Side-chain substitutions in a minibinder against a Corynebacterium endonuclease

The target is an endonuclease from Corynebacterium, or possibly one domain of it. Its binding site is a mostly helical surface of aliphatic and aromatic side chains, with several charged residues and adjoining loops.

Target sequence: MSTFAEDAGISLDDDPTSLFQLLVLCMLQAKPIRATAAVDAARGLFDAGLTSPSALVEAPRSQLIRIFGAAGYACATMFAREAQGVWPELAPVFDKKALQGAAKVGLPEDAQELESHARSEGVALPAFAAHLVKVALGVE

Starting minibinder, 83 residues: NKLTFEQQLEILQKHLVRMIKKIIKKVPKDKRRDPKFQEKLIKKISKAFKSFAKGLEFMAEHPEIDEEEFEEALEEFEEELEN

Structure prediction before any mutation:
């Protein structure tokens, strides 16, 4: 099981660079495009060295404003779900898609019960939650 | 004294992470894992993202801003999150 951050090549930690990369990934995933396309786009940016403010200056400013201006509750929820391993104060975070994935595999649609299940299986919460999202999206 | 676009983005990125860390570190231990409090945390994170977006709009409107003026504007956007 892998997180969406890991799939995008983000080594998530309590630092501005990796957390900003996660924000970019979450913004791309908030668009009405396929989740795998968003991960591939983010990985392409990061592999090209576009992981810092200096890299973003090549993007049109209107595009940056539009992308980040669309950030909302859904983006913040995806961010928290991916970051709950870095900041345990957030845990447990299972968004609507993760709960839908849980139902598809016969697991409870309840964050505390899902956290207990992940713990019993020895799986990290961010990876388990991302797996359930992928189940809901039909990509796992 | 005028910031480049790159310097403005760096300041804005660091400000965003600082706001999120403040939100996370203010969680009382007895409120951890409380679904109502988690919803409030996520809403505050969403507001921090909106403050970031305001910062981008501000940068586009004030391309010749210096660091002190930019930091003051970001603090004003952060204060709006408390309301």
């Amino acid at each position: 099981m892998s997180t969406f951050a890991e799939d995008a090549g983000i080594s998530l930690d309590d630092d501005p660079t990796s957390l900003f990369q996660l924000l970019v990934l979450c913004m791309l995933q908030a668009k009405p495009i396929r989740a795998t396309a968003a991960v591939d786009a983010a990985r392409g940016l990061f592999d090209a060295g576009l992981t810092s403010p200096s890299a973003l200056v090549e993007a049109p400013r209107s595009q940056l404003i539009r992308i980040f201006g669309a950030a909302g509750y859904a983006c913040a929820t995806m961010f928290a779900r991916e970051a709950q391993g870095v900041w345990p104060e957030l845990a447990p975070v299972f968004d609507k898609k993760a709960l839908q994935g849980a139902a598809k595999v016969g697991l409870p649609e309840d964050a505390q019960e899902l956290e207990s299940h992940a713990r019993s299986e020895g799986v990290a919460l961010p990876a388990f939650a991302a797996h359930l999202v992928k189940v809901a999206l039909g990509v796992e | 004294n005028k910031l480049t676009f790159e310097q403005q983005l760096e300041i804005l990125q660091k400000h965003l992470v600082r706001m999120i860390k403040k939100i996370i570190k203010k969680v009382p231990k007895d409120k951890r894992r409380d679904p109502k409090f988690q919803e409030k945390l996520i809403k505050k994170i969403s507001k921090a993202f909106k403050s970031f977006a305001k910062g981008l709009e501000f940068m586009a409107e004030h391309p010749e801003i210096d660091e002190e003026e930019f930091e003051e504007a970001l603090e004003e956007f952060e204060e709006e999150l408390e309301n």

The binder meets the site with its first two helices and the loop between them. All structures and binding effects described here are computed rather than measured. Each variant makes one substitution in the running best, the binder most favored up to that point.

1. The predicted affinity class for p.Ile24His is severely compromised. In helix 1, binder Ile24 rests against target Trp87, Glu89 and Leu90, whereas with histidine the binder cannot be placed reliably on the target. A polar ring is probably a poor replacement for an aliphatic side chain beside tryptophan and leucine. The starting design remains the running best.

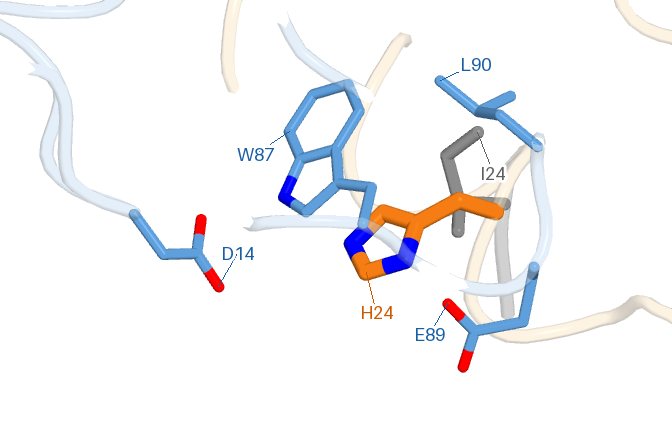
The p.Ile24His site, with the old side chain in gray, the new one in orange, and target Asp14, Trp87, Glu89 and Leu90 in blue. Here and below, any dashes link polar atoms that lie close in one sampled model; some don't hold up in repeat predictions, and the text doesn't count them.

2. Binding-wise, the p.Glu6Thr variant is predicted to be impaired. Binder Glu6, early in helix 1, lies against target Ser54 and Val57, but threonine reaches only Ser54. Elsewhere, binder Glu39 meets target Tyr73 and binder Arg32 leaves target Glu89. The shorter side chain may cover this surface less well, and Glu6 stays.

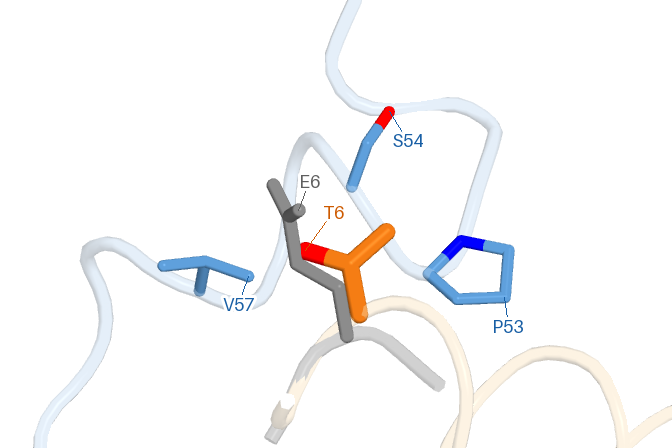
Binder p.Glu6Thr beside target Pro53, Ser54 and Val57.

3. Grafting p.Ile24Asn onto the running best greatly loosens its modelled grip on the target. As with histidine, no dependable bound arrangement emerges. The two results suggest that the patch around target Trp87 and Leu90 needs a nonpolar partner, so binder Ile24 is kept.

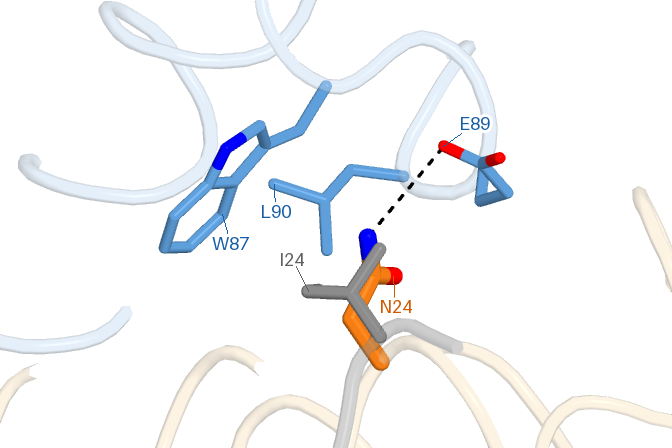
Binder p.Ile24Asn with target Trp87, Glu89 and Leu90.

4. Predicted binding to the target, given p.Lys21Gly, drops. Binder Lys21 in helix 1 forms a salt bridge with target Asp14, while glycine only grazes target Trp87. Binder Lys25 takes over the bridge, but binder Ile20 loses contact with target Phe79. The compensation appears incomplete, and glycine may also destabilize the helix. Lys21 is retained.

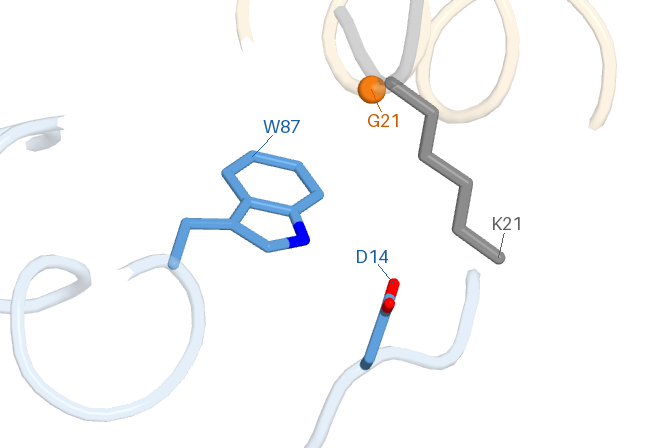
Binder p.Lys21Gly near target Asp14 and Trp87.

5. The computed affinity conferred by p.Glu6Lys trails that of the running best. Like threonine, lysine keeps target Ser54 and loses Val57, although binder Glu57 now touches target Ile65. Since lysine is long, reach alone cannot explain both results. Glutamate's charge or particular fit may matter, and it stays.

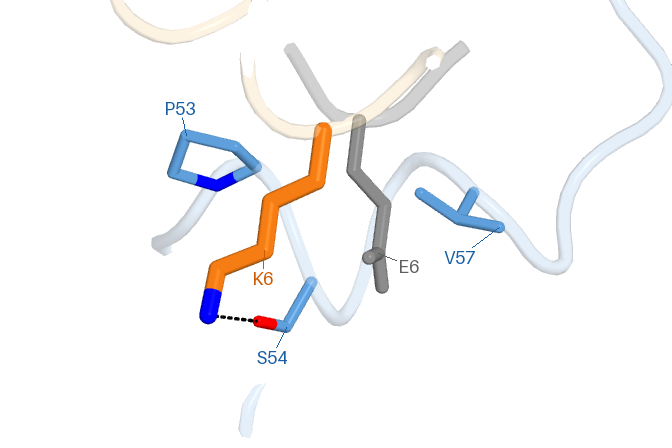
Binder p.Glu6Lys beside target Pro53, Ser54 and Val57.

6. The predicted affinity class for p.Ala60Leu is improved. Binder Ala60 in helix 2 has no persistent partner, whereas leucine reaches target Arg61 and Leu64. Binder Phe5 also gains target Leu56, and binder Glu39 gains target Tyr73. The larger side chain plausibly buries nonpolar surface on the target's leucine and arginine stem that alanine leaves open. This variant becomes the running best.

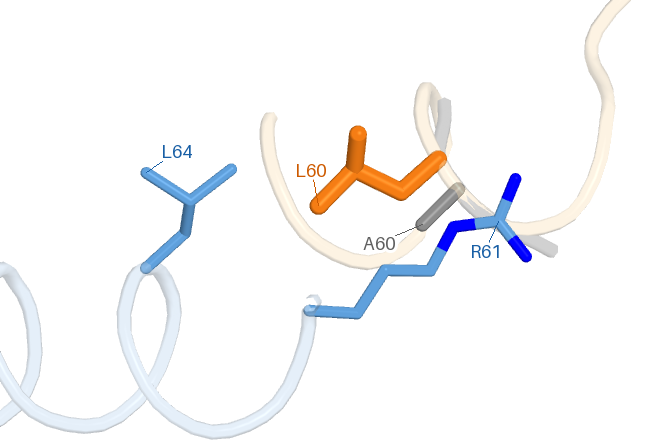
Binder p.Ala60Leu with target Arg61 and Leu64, the old binder superimposed on the new pose.

7. Binding-wise, the p.Glu57Leu variant is expected to be impaired. In the running best, binder Glu57 of helix 2 lies against target Ile65, and leucine does the same, so the contacts do not explain the loss. Removing a negative charge near target Arg61 is one possible cause. Glu57 is kept.

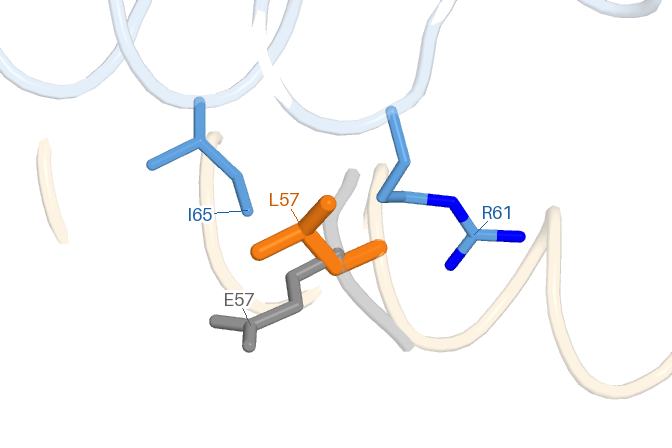
Binder p.Glu57Leu near target Arg61 and Ile65.

8. Grafting p.Glu61Asp onto the running best improves its predicted grip on the target. Binder Glu61 in helix 2 makes no lasting contact, but aspartate forms a salt bridge with target Arg61. The charge is unchanged, so the gain probably comes from geometry: a shorter, less flexible side chain may hold the carboxylate where the arginine can pair with it. The substitution is carried forward alongside p.Ala60Leu.

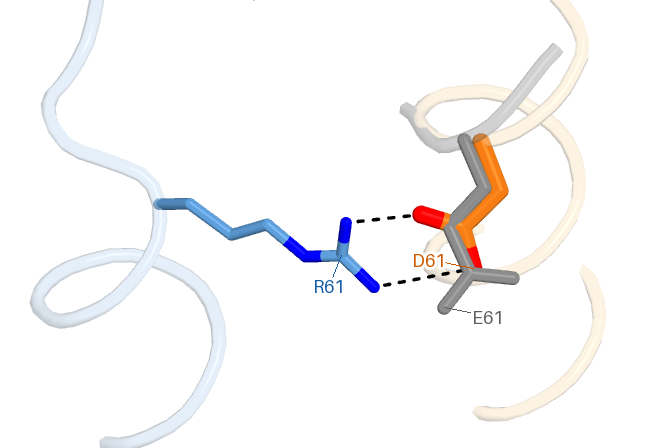
Binder p.Glu61Asp with target Arg61.

9. Modelled binding to the target, given p.Val17Phe, drops. Binder Val17 in helix 1 sits against target Pro16 and Leu19. Phenylalanine keeps these and extends to target Asp14 and Asp15, but among other shifts, binder Lys14 loses target Pro16 and binder Ile20 loses target Phe79. The bulky ring may displace its neighbors while gaining little from acidic partners. Val17 stays.

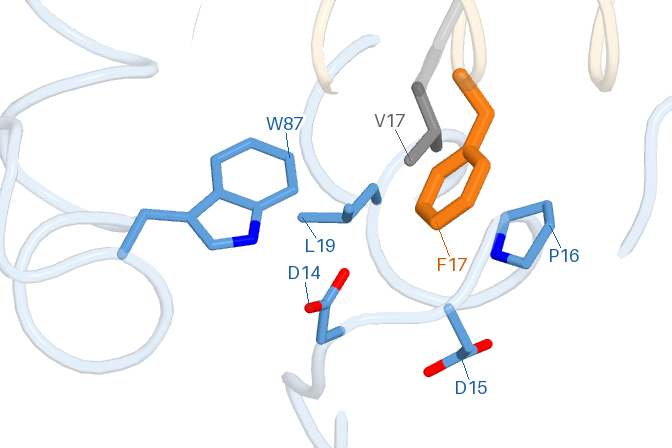
Binder p.Val17Phe among target Asp14, Asp15, Pro16, Leu19 and Trp87.

10. The predicted affinity conferred by p.Lys50Gly trails that of the running best. Binder Lys50 in helix 2 leans on target Ala71, a contact that glycine gives up, although binder Leu41 now meets target Leu90. Lost packing and a more flexible helix could both contribute. Lys50 is retained.

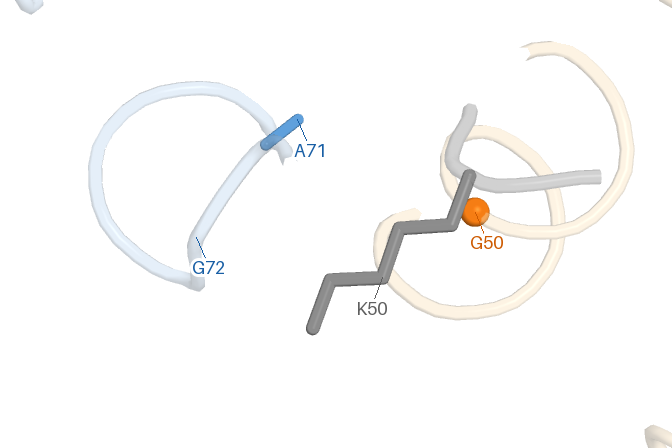
Binder p.Lys50Gly beside target Ala71 and Gly72.

11. The computed affinity class for p.Phe52Tyr is severely compromised. Binder Phe52 in helix 2 nestles among target Phe20, Leu23 and Phe68, and tyrosine has the same partners. Contacts shift elsewhere, with binder Gln13 leaving target Pro16 and binder Lys50 leaving target Ala71. A likely cause is the added hydroxyl, which would shed water in a hydrophobic pocket whose side chains offer no hydrogen bond in return. Phe52 stays.

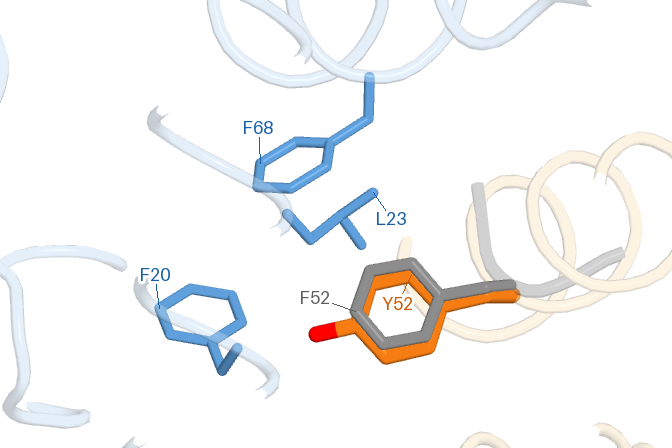
Binder p.Phe52Tyr among target Phe20, Leu23 and Phe68.

12. Binding-wise, the p.Leu56Tyr variant is predicted to be impaired. Binder Leu56 in helix 2 touches target Phe68, and tyrosine adds target Leu64 and Ile65. However, the salt bridge from binder Asp61 to target Arg61 disappears, as does the contact of binder Gln13 with target Pro16. The extra packing seems to cost more than it returns, and the leucine is kept.

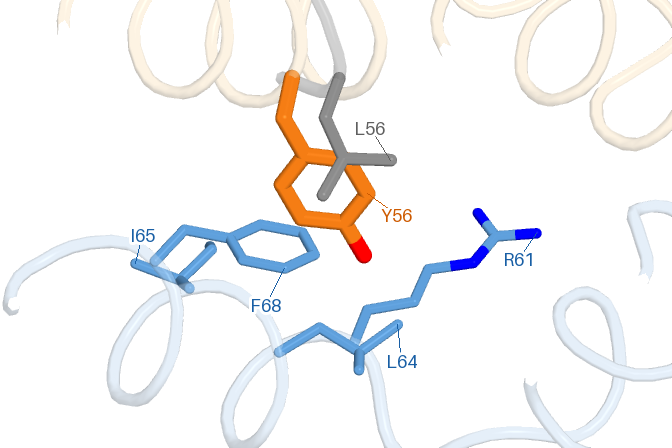
Binder p.Leu56Tyr with target Arg61, Leu64, Ile65 and Phe68.

13. Grafting p.Ile45Val onto the running best loosens its modelled grip on the target. Both side chains reach from helix 2 to target Ala76, so the contacts offer no explanation. Valine may fill the space less fully or support the helix less well. Binder Ile45 remains.

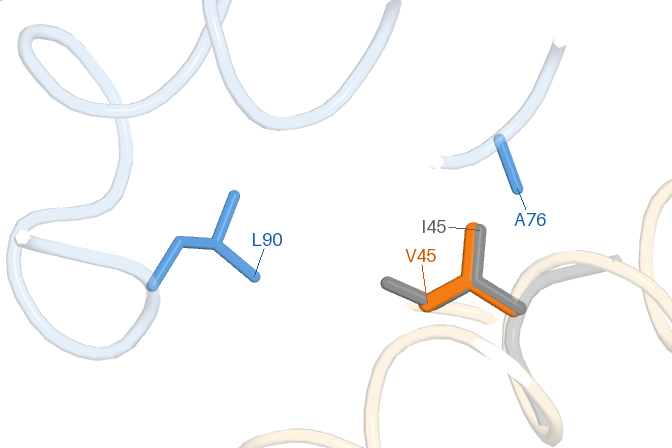
Binder p.Ile45Val near target Ala76 and Leu90.

14. Predicted binding to the target, given p.Lys21Ala, drops sharply. In the running best, binder Lys21 pairs with target Asp14 and lies along target Trp87, and alanine does neither. Unlike in the glycine variant, binder Lys25 does not supply a replacement bridge. That may explain the larger penalty, although the two variants have different parent designs. Lys21 again stays.

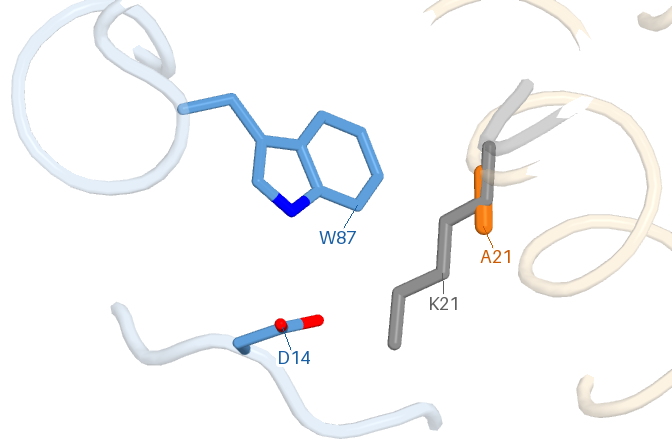
Binder p.Lys21Ala near target Asp14 and Trp87.

15. The expected affinity conferred by p.Phe49Leu trails that of the running best. Binder Phe49 in helix 2 spans target Leu23, Cys75, Ala76 and Phe79, and leucine falls short of Phe79. Binder Ser46 gains hydrogen bonds to the backbone of target Gly72 and Tyr73, while binder Arg33 and Glu39 lose packing against target Pro92 and Tyr73, respectively. The aromatic ring probably fills this hollow better, and Phe49 is kept.

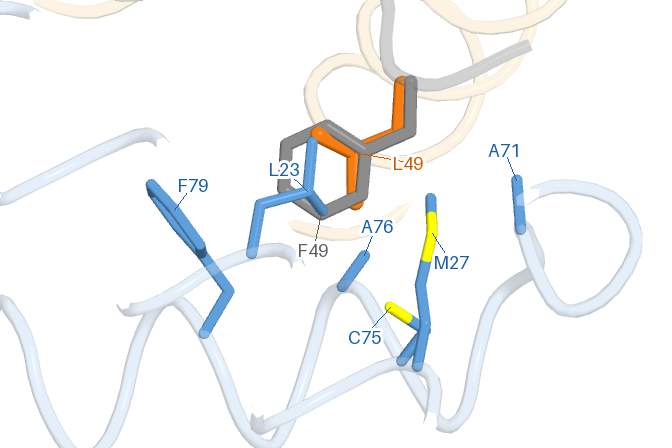
Binder p.Phe49Leu among target Leu23, Met27, Ala71, Cys75, Ala76 and Phe79.

16. Binding-wise, the p.Gln13Val variant is computed to be impaired. Binder Gln13 in helix 1 contacts target Pro16 and Phe20. Valine keeps Phe20 but trades Pro16 for target Pro53, which binder Glu6 no longer touches. A new salt bridge from binder Arg32 to target Glu89 does not rescue the variant. A short, beta-branched side chain may fit this helical position poorly, and Gln13 stays.

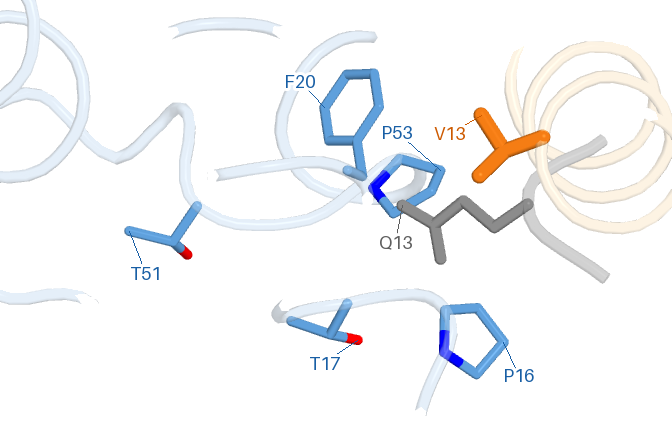
Binder p.Gln13Val with target Pro16, Thr17, Phe20, Thr51 and Pro53.

17. Grafting p.Gln13Thr onto the running best greatly loosens its predicted grip on the target. Threonine retains target Pro16 and Phe20, yet binder Glu6, Val17 and Lys50 lose target Pro53, Pro16 and Ala71, respectively. Beta-branching may again disturb how the helix sits, though the contacts do not clearly show why threonine fares worse than valine. Gln13 is retained.

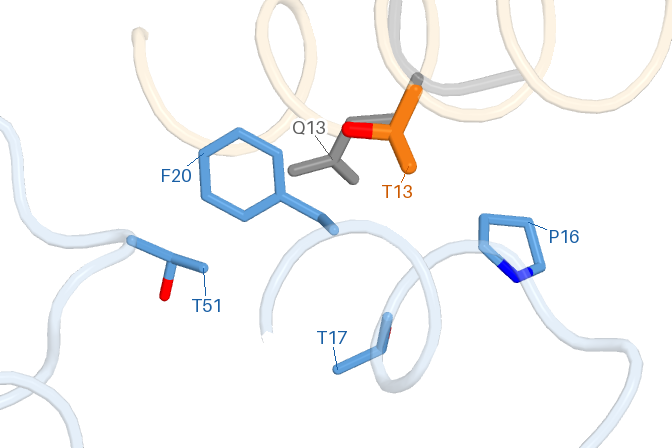
Binder p.Gln13Thr with target Pro16, Thr17, Phe20 and Thr51.

The best design overall is variant 8, which carries p.Ala60Leu and p.Glu61Asp. It is predicted to bind far better than the starting design, and its interface is modelled with confidence.

Final sequence: NKLTFEQQLEILQKHLVRMIKKIIKKVPKDKRRDPKFQEKLIKKISKAFKSFAKGLEFMLDHPEIDEEEFEEALEEFEEELEN

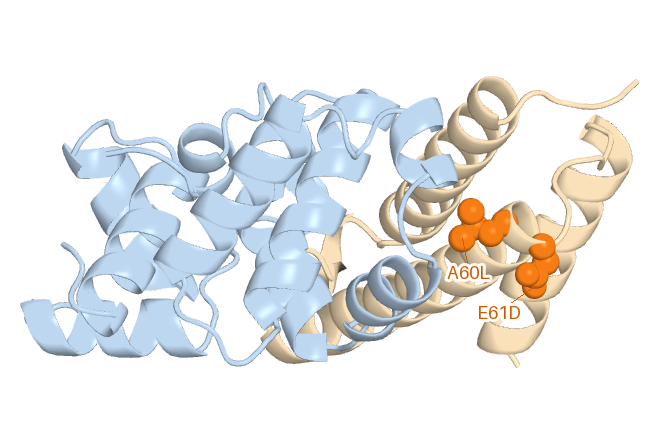
The whole final complex, with the target in pale blue, the binder in pale orange, and side chains that differ from the start as orange spheres.

Against this target, the predictions favor a closely fitted hydrophobic core. Binder Ile24 covers target Trp87 and Leu90, binder Phe49 reaches target Phe79, and binder Phe52 occupies the pocket of target Phe20, Leu23 and Phe68. Medium-sized aliphatic side chains at binder Val17, Ile45 and Leu56 support them, and Leu60 extends the nonpolar surface to target Leu64.

Around that core, the predictions favor well-placed complementary charges: binder Lys21 for target Asp14, and binder Glu57 and Asp61 for target Arg61, with which both form salt bridges in the final complex. They also prefer binder Glu6, Gln13 and Lys50 to the replacements tried.

The binder changes to avoid most, by predicted effect, are a polar residue at position 24, a ring hydroxyl at 52, alanine at 21 and threonine at 13. Aromatic bulk at 17 or 56, smaller side chains at 45 or 49, and glycine at 21 or 50 are also disfavored. The predicted gains come from giving unengaged positions on helix 2 a suitable partner while leaving the core side chains as they are.